Side-chain replacements in a minibinder against thioredoxin

A tryptophan sits on the surface of thioredoxin, just before the pair of cysteines that this small redox protein uses to reduce disulfides. Its broad indole ring is the landmark of the site approached here by a helical minibinder of 82 residues.

Target sequence: MALQVTDANFEEEVLKCDLPSLVDFWAPWCGPCRAMGPVIDEMAQEYAGTVKIAKMNVDENPATPSKYGIRAIPTLILFKGGEVVEQITGAVSKSSIKEMLQSKAL

Starting binder: GDDDEEDEAEIDAMLELYGGSLRAQLKQAGVDVDDEEIEERIKKGMKRLRDLADENSDKSLKDIKELVAEEFDKLYEAILKR

The two are predicted to dock like this:
């Protein structure tokens, strides 16, 4: 299952992580986000040790989404070395996420 | 409570996110969000969410968020069905 990250632990778990980190910004009110959740969890296991895959609930964690200028969810942000490498707004397929990870993270 | 100013700022930030998310989700579902009728429905719905938060400003932040989130889901489905 993908790690749930918070405003309190985002720096330690994502920005200071030695692995590329993909963060799924979601909320319970977002239907497409709920549909993506199982896909993200599956990929967190597939990429264990290679890409850190995490989730953040934006209803409970308002500071980080604001800091990164997130204006819509679902949004995926790929972090590498503490920097944003790629940002995808809107629901995307598992294969699209895999292609992005191959080209930008690995 | 004494933190109403912080609560209001947090709700404002969330409502901005809701508005952007509504447009993005509708667009992805094939709705023409630039159509004049659709844009008006979006604006009216977002005003409804802001009014709901204001009408319930004496409730806890958690309660306000739950009310707005439930109403957002109804708004999205109502626009999508048309």
């Amino acid at each position: 299952m993908a790690l749930q990250v918070t405003d309190a632990n985002f720096e330690e778990e994502v920005l200071k992580c030695d692995l590329p980190s993909l963060v799924d910004f979601w909320a319970p009110w977002c239907g497409p986000c709920r549909a993506m959740g199982p896909v993200i969890d599956e990929m967190a296991q597939e990429y264990a040790g290679t890409v850190k895959i995490a989730k953040m609930n934006v209803d409970e964690n308002p500071a980080t989404p604001s800091k990164y200028g997130i204006r819509a969810i679902p949004t995926l942000i790929l972090f590498k070395g503490g920097e944003v490498v790629e940002q995808i707004t809107g629901a995307v397929s598992k294969s699209s996420i895999k292609e992005m990870l191959q080209s930008k993270a690995l | 409570g004494d933190d109403d100013e912080e609560d209001e700022a947090e709700i404002d930030a969330m409502l901005e996110l809701y508005g952007g998310s509504l447009r993005a989700q509708l667009k992805q579902a094939g709705v023409d969000v630039d159509d004049e009728e659709i844009e008006e429905r979006i604006k009216k719905g977002m005003k409804r969410l802001r009014d709901l938060a204001d009408e319930n400003s004496d409730k806890s932040l958690k309660d306000i968020k739950e009310l707005v989130a439930e109403e957002f889901d109804k708004l999205y489905e109502a626009i999508l069905k048309r």

All structures and outcomes here are computed, with each effect judged by comparing modelled interfaces, and nothing is measured.

The tryptophan is the target's W29. The site also includes the target's P32, a stretch around D59, the loop from I70 to P74, and T89 to A91. The binder meets it with helices 1 and 3. Each step makes one replacement in the running best, which changes only when a variant outperforms it.

The first step is S21Y, in helix 1. The binder's serine rests against the target's W29 and hydrogen-bonds to the backbone of the target's I73. Predicted affinity is lower. The tyrosine variant has no reliable pose, but the ring is probably too large for a spot so close to the target's main chain.

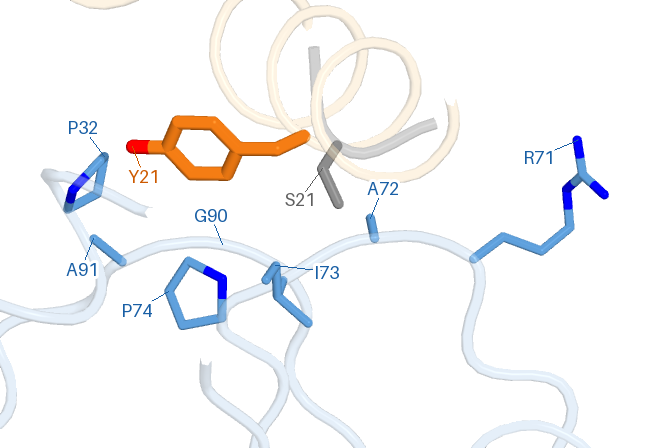
S21Y near the target's P32, R71 to P74, G90 and A91, with the old side chain gray, the new one orange and target residues blue. The close-ups each come from a single predicted structure, whose polar contacts are dashed; the text goes by what most predictions agree on, which may be fewer bonds.

M14R changes a helix 1 methionine that only grazes the target's D59. The replacement is predicted to be neutral and is not kept. Arginine could in principle pair with aspartate, but the model is too uncertain to show such a bond.

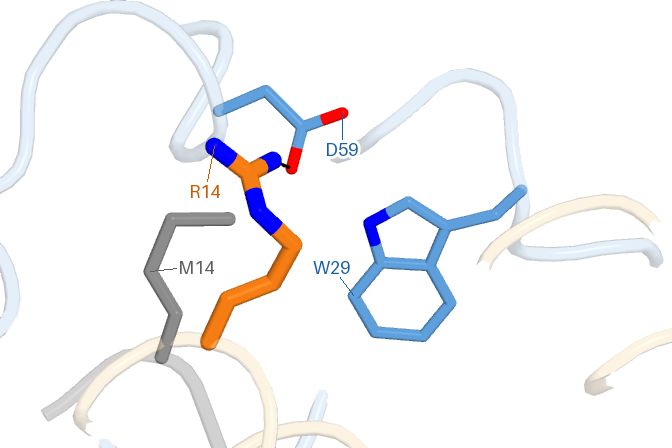
M14R beside the target's W29 and D59.

L17Y alters a helix 1 leucine nestled against the target's V58, I70, R71 and A72. It is predicted to weaken binding. No dependable placement emerges, and a plausible explanation is that a long, flat ring fits this hollow less well than a compact, branched side chain.

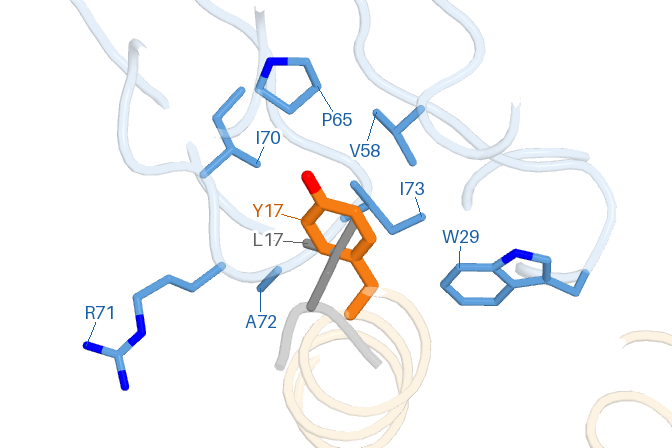
L17Y among the target's W29, V58, P65 and I70 to I73.

Further along helix 1, A24P replaces an alanine in faint contact with the target's A72. This is computed to be unfavorable, and the pose is uncertain. Proline lacks the amide hydrogen that a helix needs, so it may distort the binding helix.

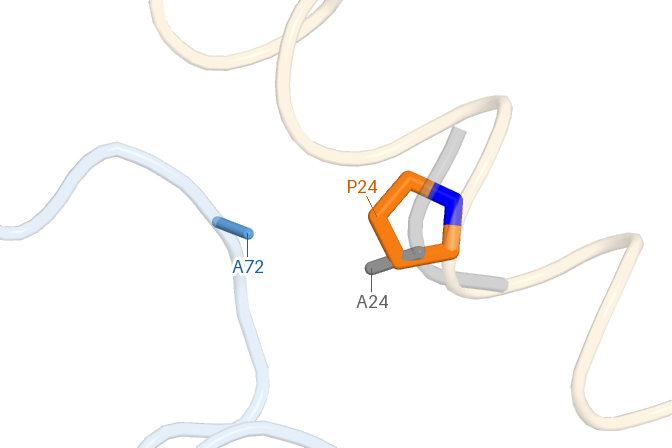
A24P next to the target's A72.

S21T returns to the serine that touches the target's W29 and bonds to the backbone of its I73. Predicted affinity is higher, and T21 enters the running best. Threonine keeps both interactions and also packs against the target's I73. Its extra methyl group probably fills a little space while the hydroxyl goes on doing its job.

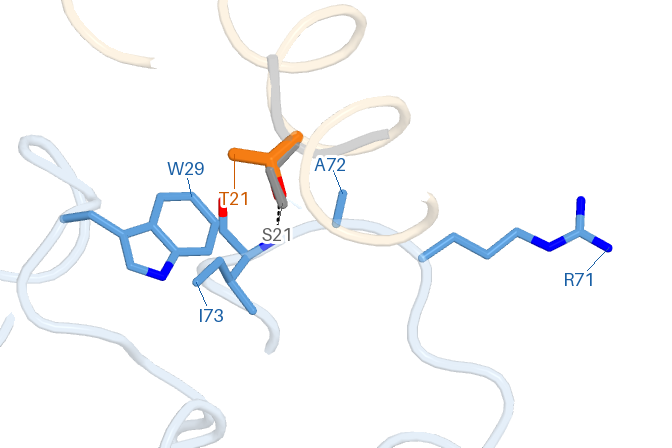
S21T with the target's W29, R71, A72 and I73.

In Q25F, the helix 1 glutamine lying against the target's P32 becomes phenylalanine. The change is predicted to be deleterious. Aromatic rings often stack well on proline, but this variant yields no trustworthy pose, and the cause of the loss is unclear.

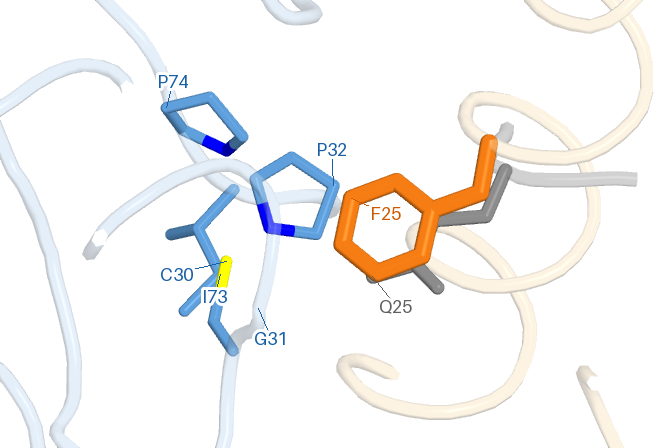
Q25F near the target's C30 to P32, I73 and P74.

T21E replaces the threonine that packs on the target's W29 and I73 and bonds to the latter's backbone. Predicted affinity is much lower. Without a credible pose the reason is an inference: glutamate is longer, cannot donate a hydrogen bond as a hydroxyl does, and would bring a charge into a largely nonpolar spot.

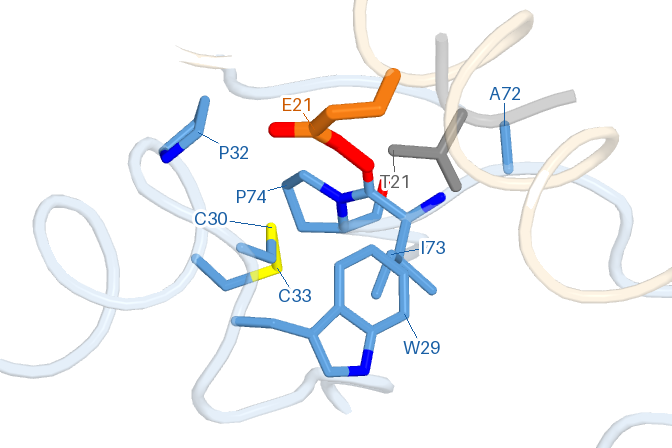
T21E among the target's W29, C30, P32, C33 and A72 to P74.

Q28E changes a helix 1 glutamine that hydrogen-bonds to the backbone of the target's A91. Predicted affinity is essentially unchanged, so Q28 stays. Glutamate loses the bond and merely brushes A91, which suggests that this bond contributes little.

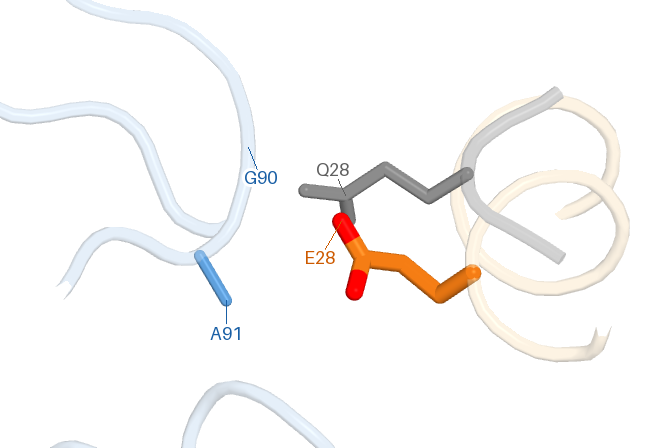
Q28E beside the target's G90 and A91.

L17Q revisits the binder's leucine, which in the running best touches the target's W29 as well as V58, I70, R71 and A72. The replacement is computed to be unfavorable. Its contacts cannot be read with confidence, but a polar amide is probably a poor match for these mostly hydrophobic neighbors.

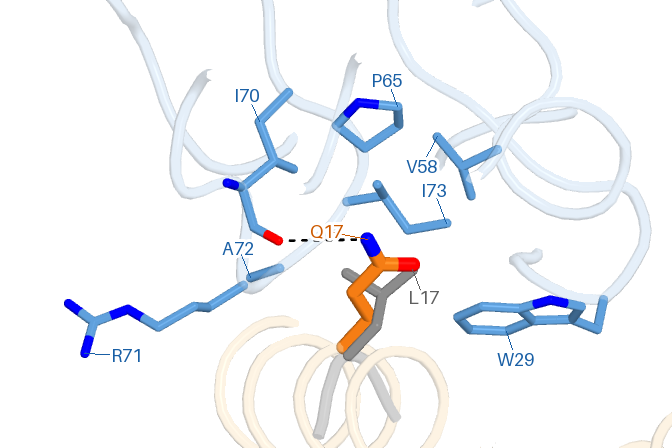
L17Q among the target's W29, V58, P65 and I70 to I73.

G20M adds a side chain where helix 1 passes the target's R71 and A72 with minimal contact. It is predicted to weaken binding greatly, and the model finds no convincing arrangement. The glycine's lack of a side chain may be what lets the helix lie close to this loop.

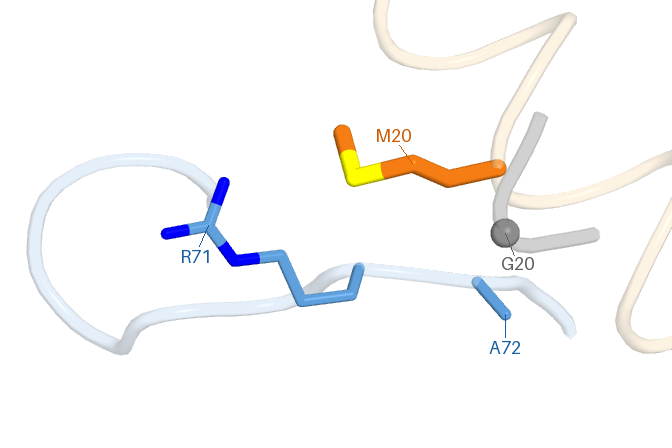
G20M facing the target's R71 and A72.

L17Y now comes up in the binder carrying T21, where the leucine contacts the target's W29, V58 and I70 to A72. This time it is predicted to be strongly deleterious. The pose is again unreliable, and the result supports the idea that tyrosine's shape does not suit the hollow.

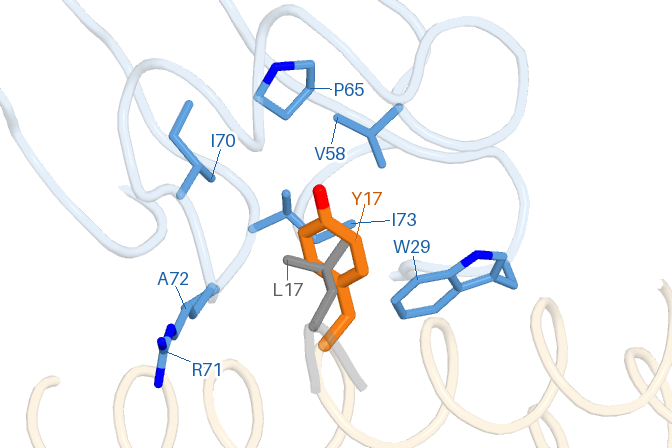
L17Y in the T21 binder, with the target's W29, V58, P65 and I70 to I73.

A24L enlarges the alanine that just reaches the target's A72. It is predicted to strengthen binding and joins T21 in the running best. Leucine packs against the target's A72, T89 and G90. Unlike proline, it is comfortable in a helix, and it seems to cover surface that alanine is too short to reach.

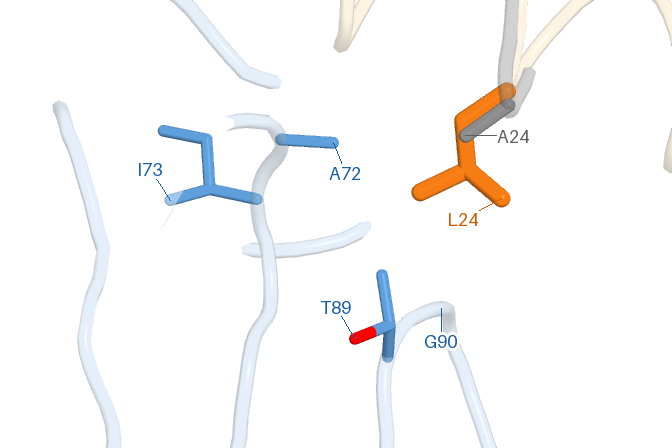
A24L with the target's A72, I73, T89 and G90.

E16D shortens a helix 1 glutamate at the fringe of the target's R71. The computed effect is neutral, and E16 remains. Aspartate makes equally slight contact, so neither acid appears to form an important salt bridge.

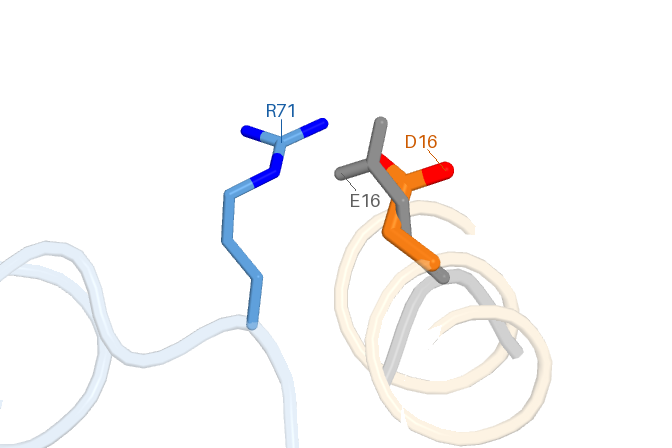
E16D next to the target's R71.

In helix 3, D73I replaces a binder aspartate that hardly meets the target's W29. Predicted affinity is much higher, and the running best takes up the replacement. The isoleucine packs on W29. The likely reason is that a hydrophobic side chain can shield the indole from water, whereas a carboxylate prefers to stay solvated.

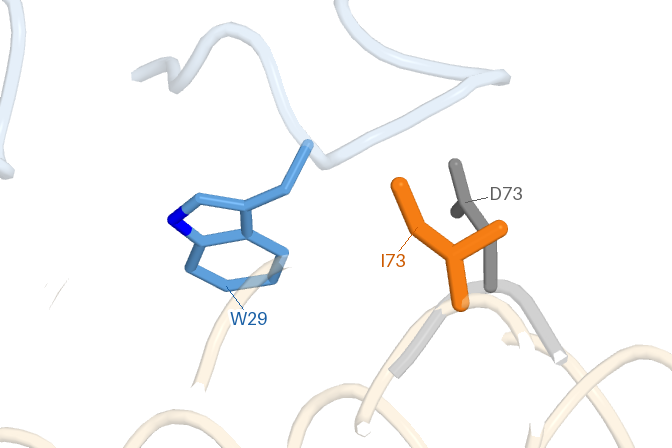
D73I beside the target's W29.

L17R puts a charge in place of the leucine that contacts the target's W29, V58 and I70 to A72. It is predicted to weaken binding. Arginine still lies against V58, I70 and R71 but loses W29 and A72. Like tyrosine and glutamine, it apparently cannot reproduce leucine's snug, nonpolar fit.

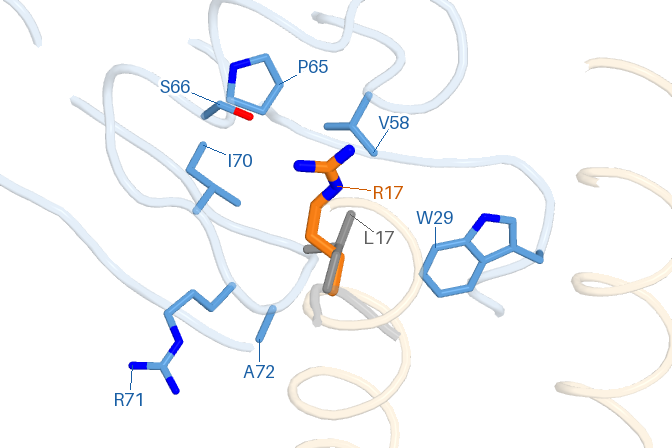
L17R among the target's W29, V58, P65, S66 and I70 to A72.

A69G removes a helix 3 methyl group that rests on the target's W29. The replacement is predicted to be neutral, and A69 is retained. Glycine keeps only a trace of the contact, so this part of the packing seems dispensable.

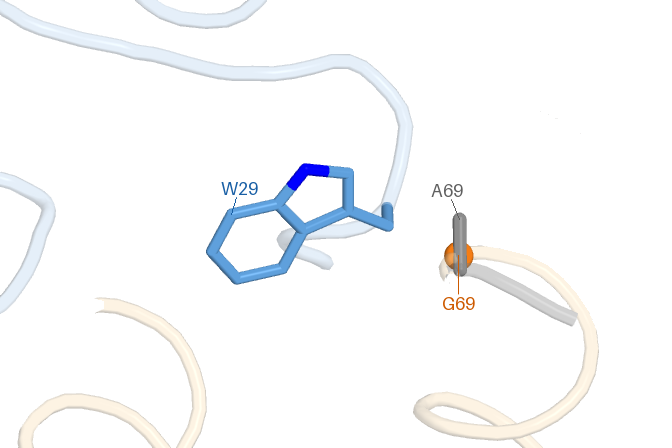
A69G next to the target's W29.

Y18H changes a helix 1 tyrosine that both packs on the target's W29 and hydrogen-bonds to it. The change is computed to be favorable and is carried forward. Histidine keeps the packing without the hydrogen bond. The smaller ring may sit more easily beside the indole, though the contacts alone do not explain the gain.

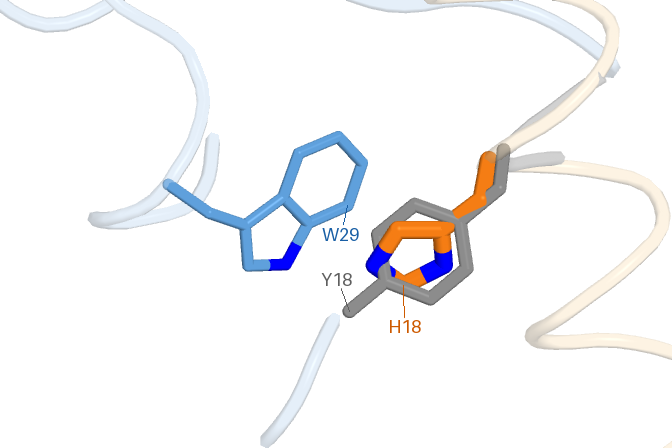
Y18H beside the target's W29.

The best design overall combines Y18H, S21T, A24L and D73I. Its modelled interface is confident, and its predicted affinity is much higher than that of the starting binder.

Final binder: GDDDEEDEAEIDAMLELHGGTLRLQLKQAGVDVDDEEIEERIKKGMKRLRDLADENSDKSLKDIKELVAEEFIKLYEAILKR

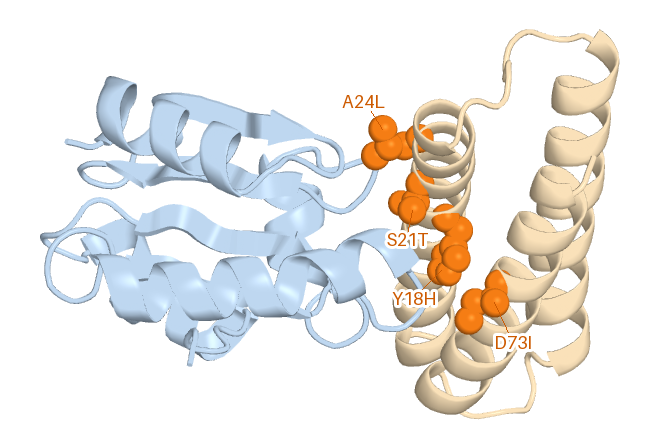
The final complex, with the target pale blue, the binder pale orange and the side chains that differ from the start as orange spheres.

The predictions favor a binder that surrounds the target's W29 with uncharged side chains. The binder's L17, H18, T21, A69, F72 and I73 all contribute to that cover, and the largest computed gain comes from isoleucine in place of aspartate at binder position 73. At position 18, histidine is preferred to tyrosine.

Along the target's I70 to I73 loop, the models favor leucine at binder position 17, glycine over methionine at 20, and a small hydroxyl-bearing residue at 21, with threonine ahead of serine. Leucine at 24 extends the interface to the target's T89 and G90. The binder's Q25 is better left on the target's P32 than exchanged for phenylalanine. Binder positions 14, 16, 28 and 69 tolerate the replacements tried, while E10 and K65, which contact the target's P62 and D59, remain untested. The predictions argue against aromatic, polar or charged side chains at 17, bulk at 20, large or charged residues at 21, and proline within the binding helix.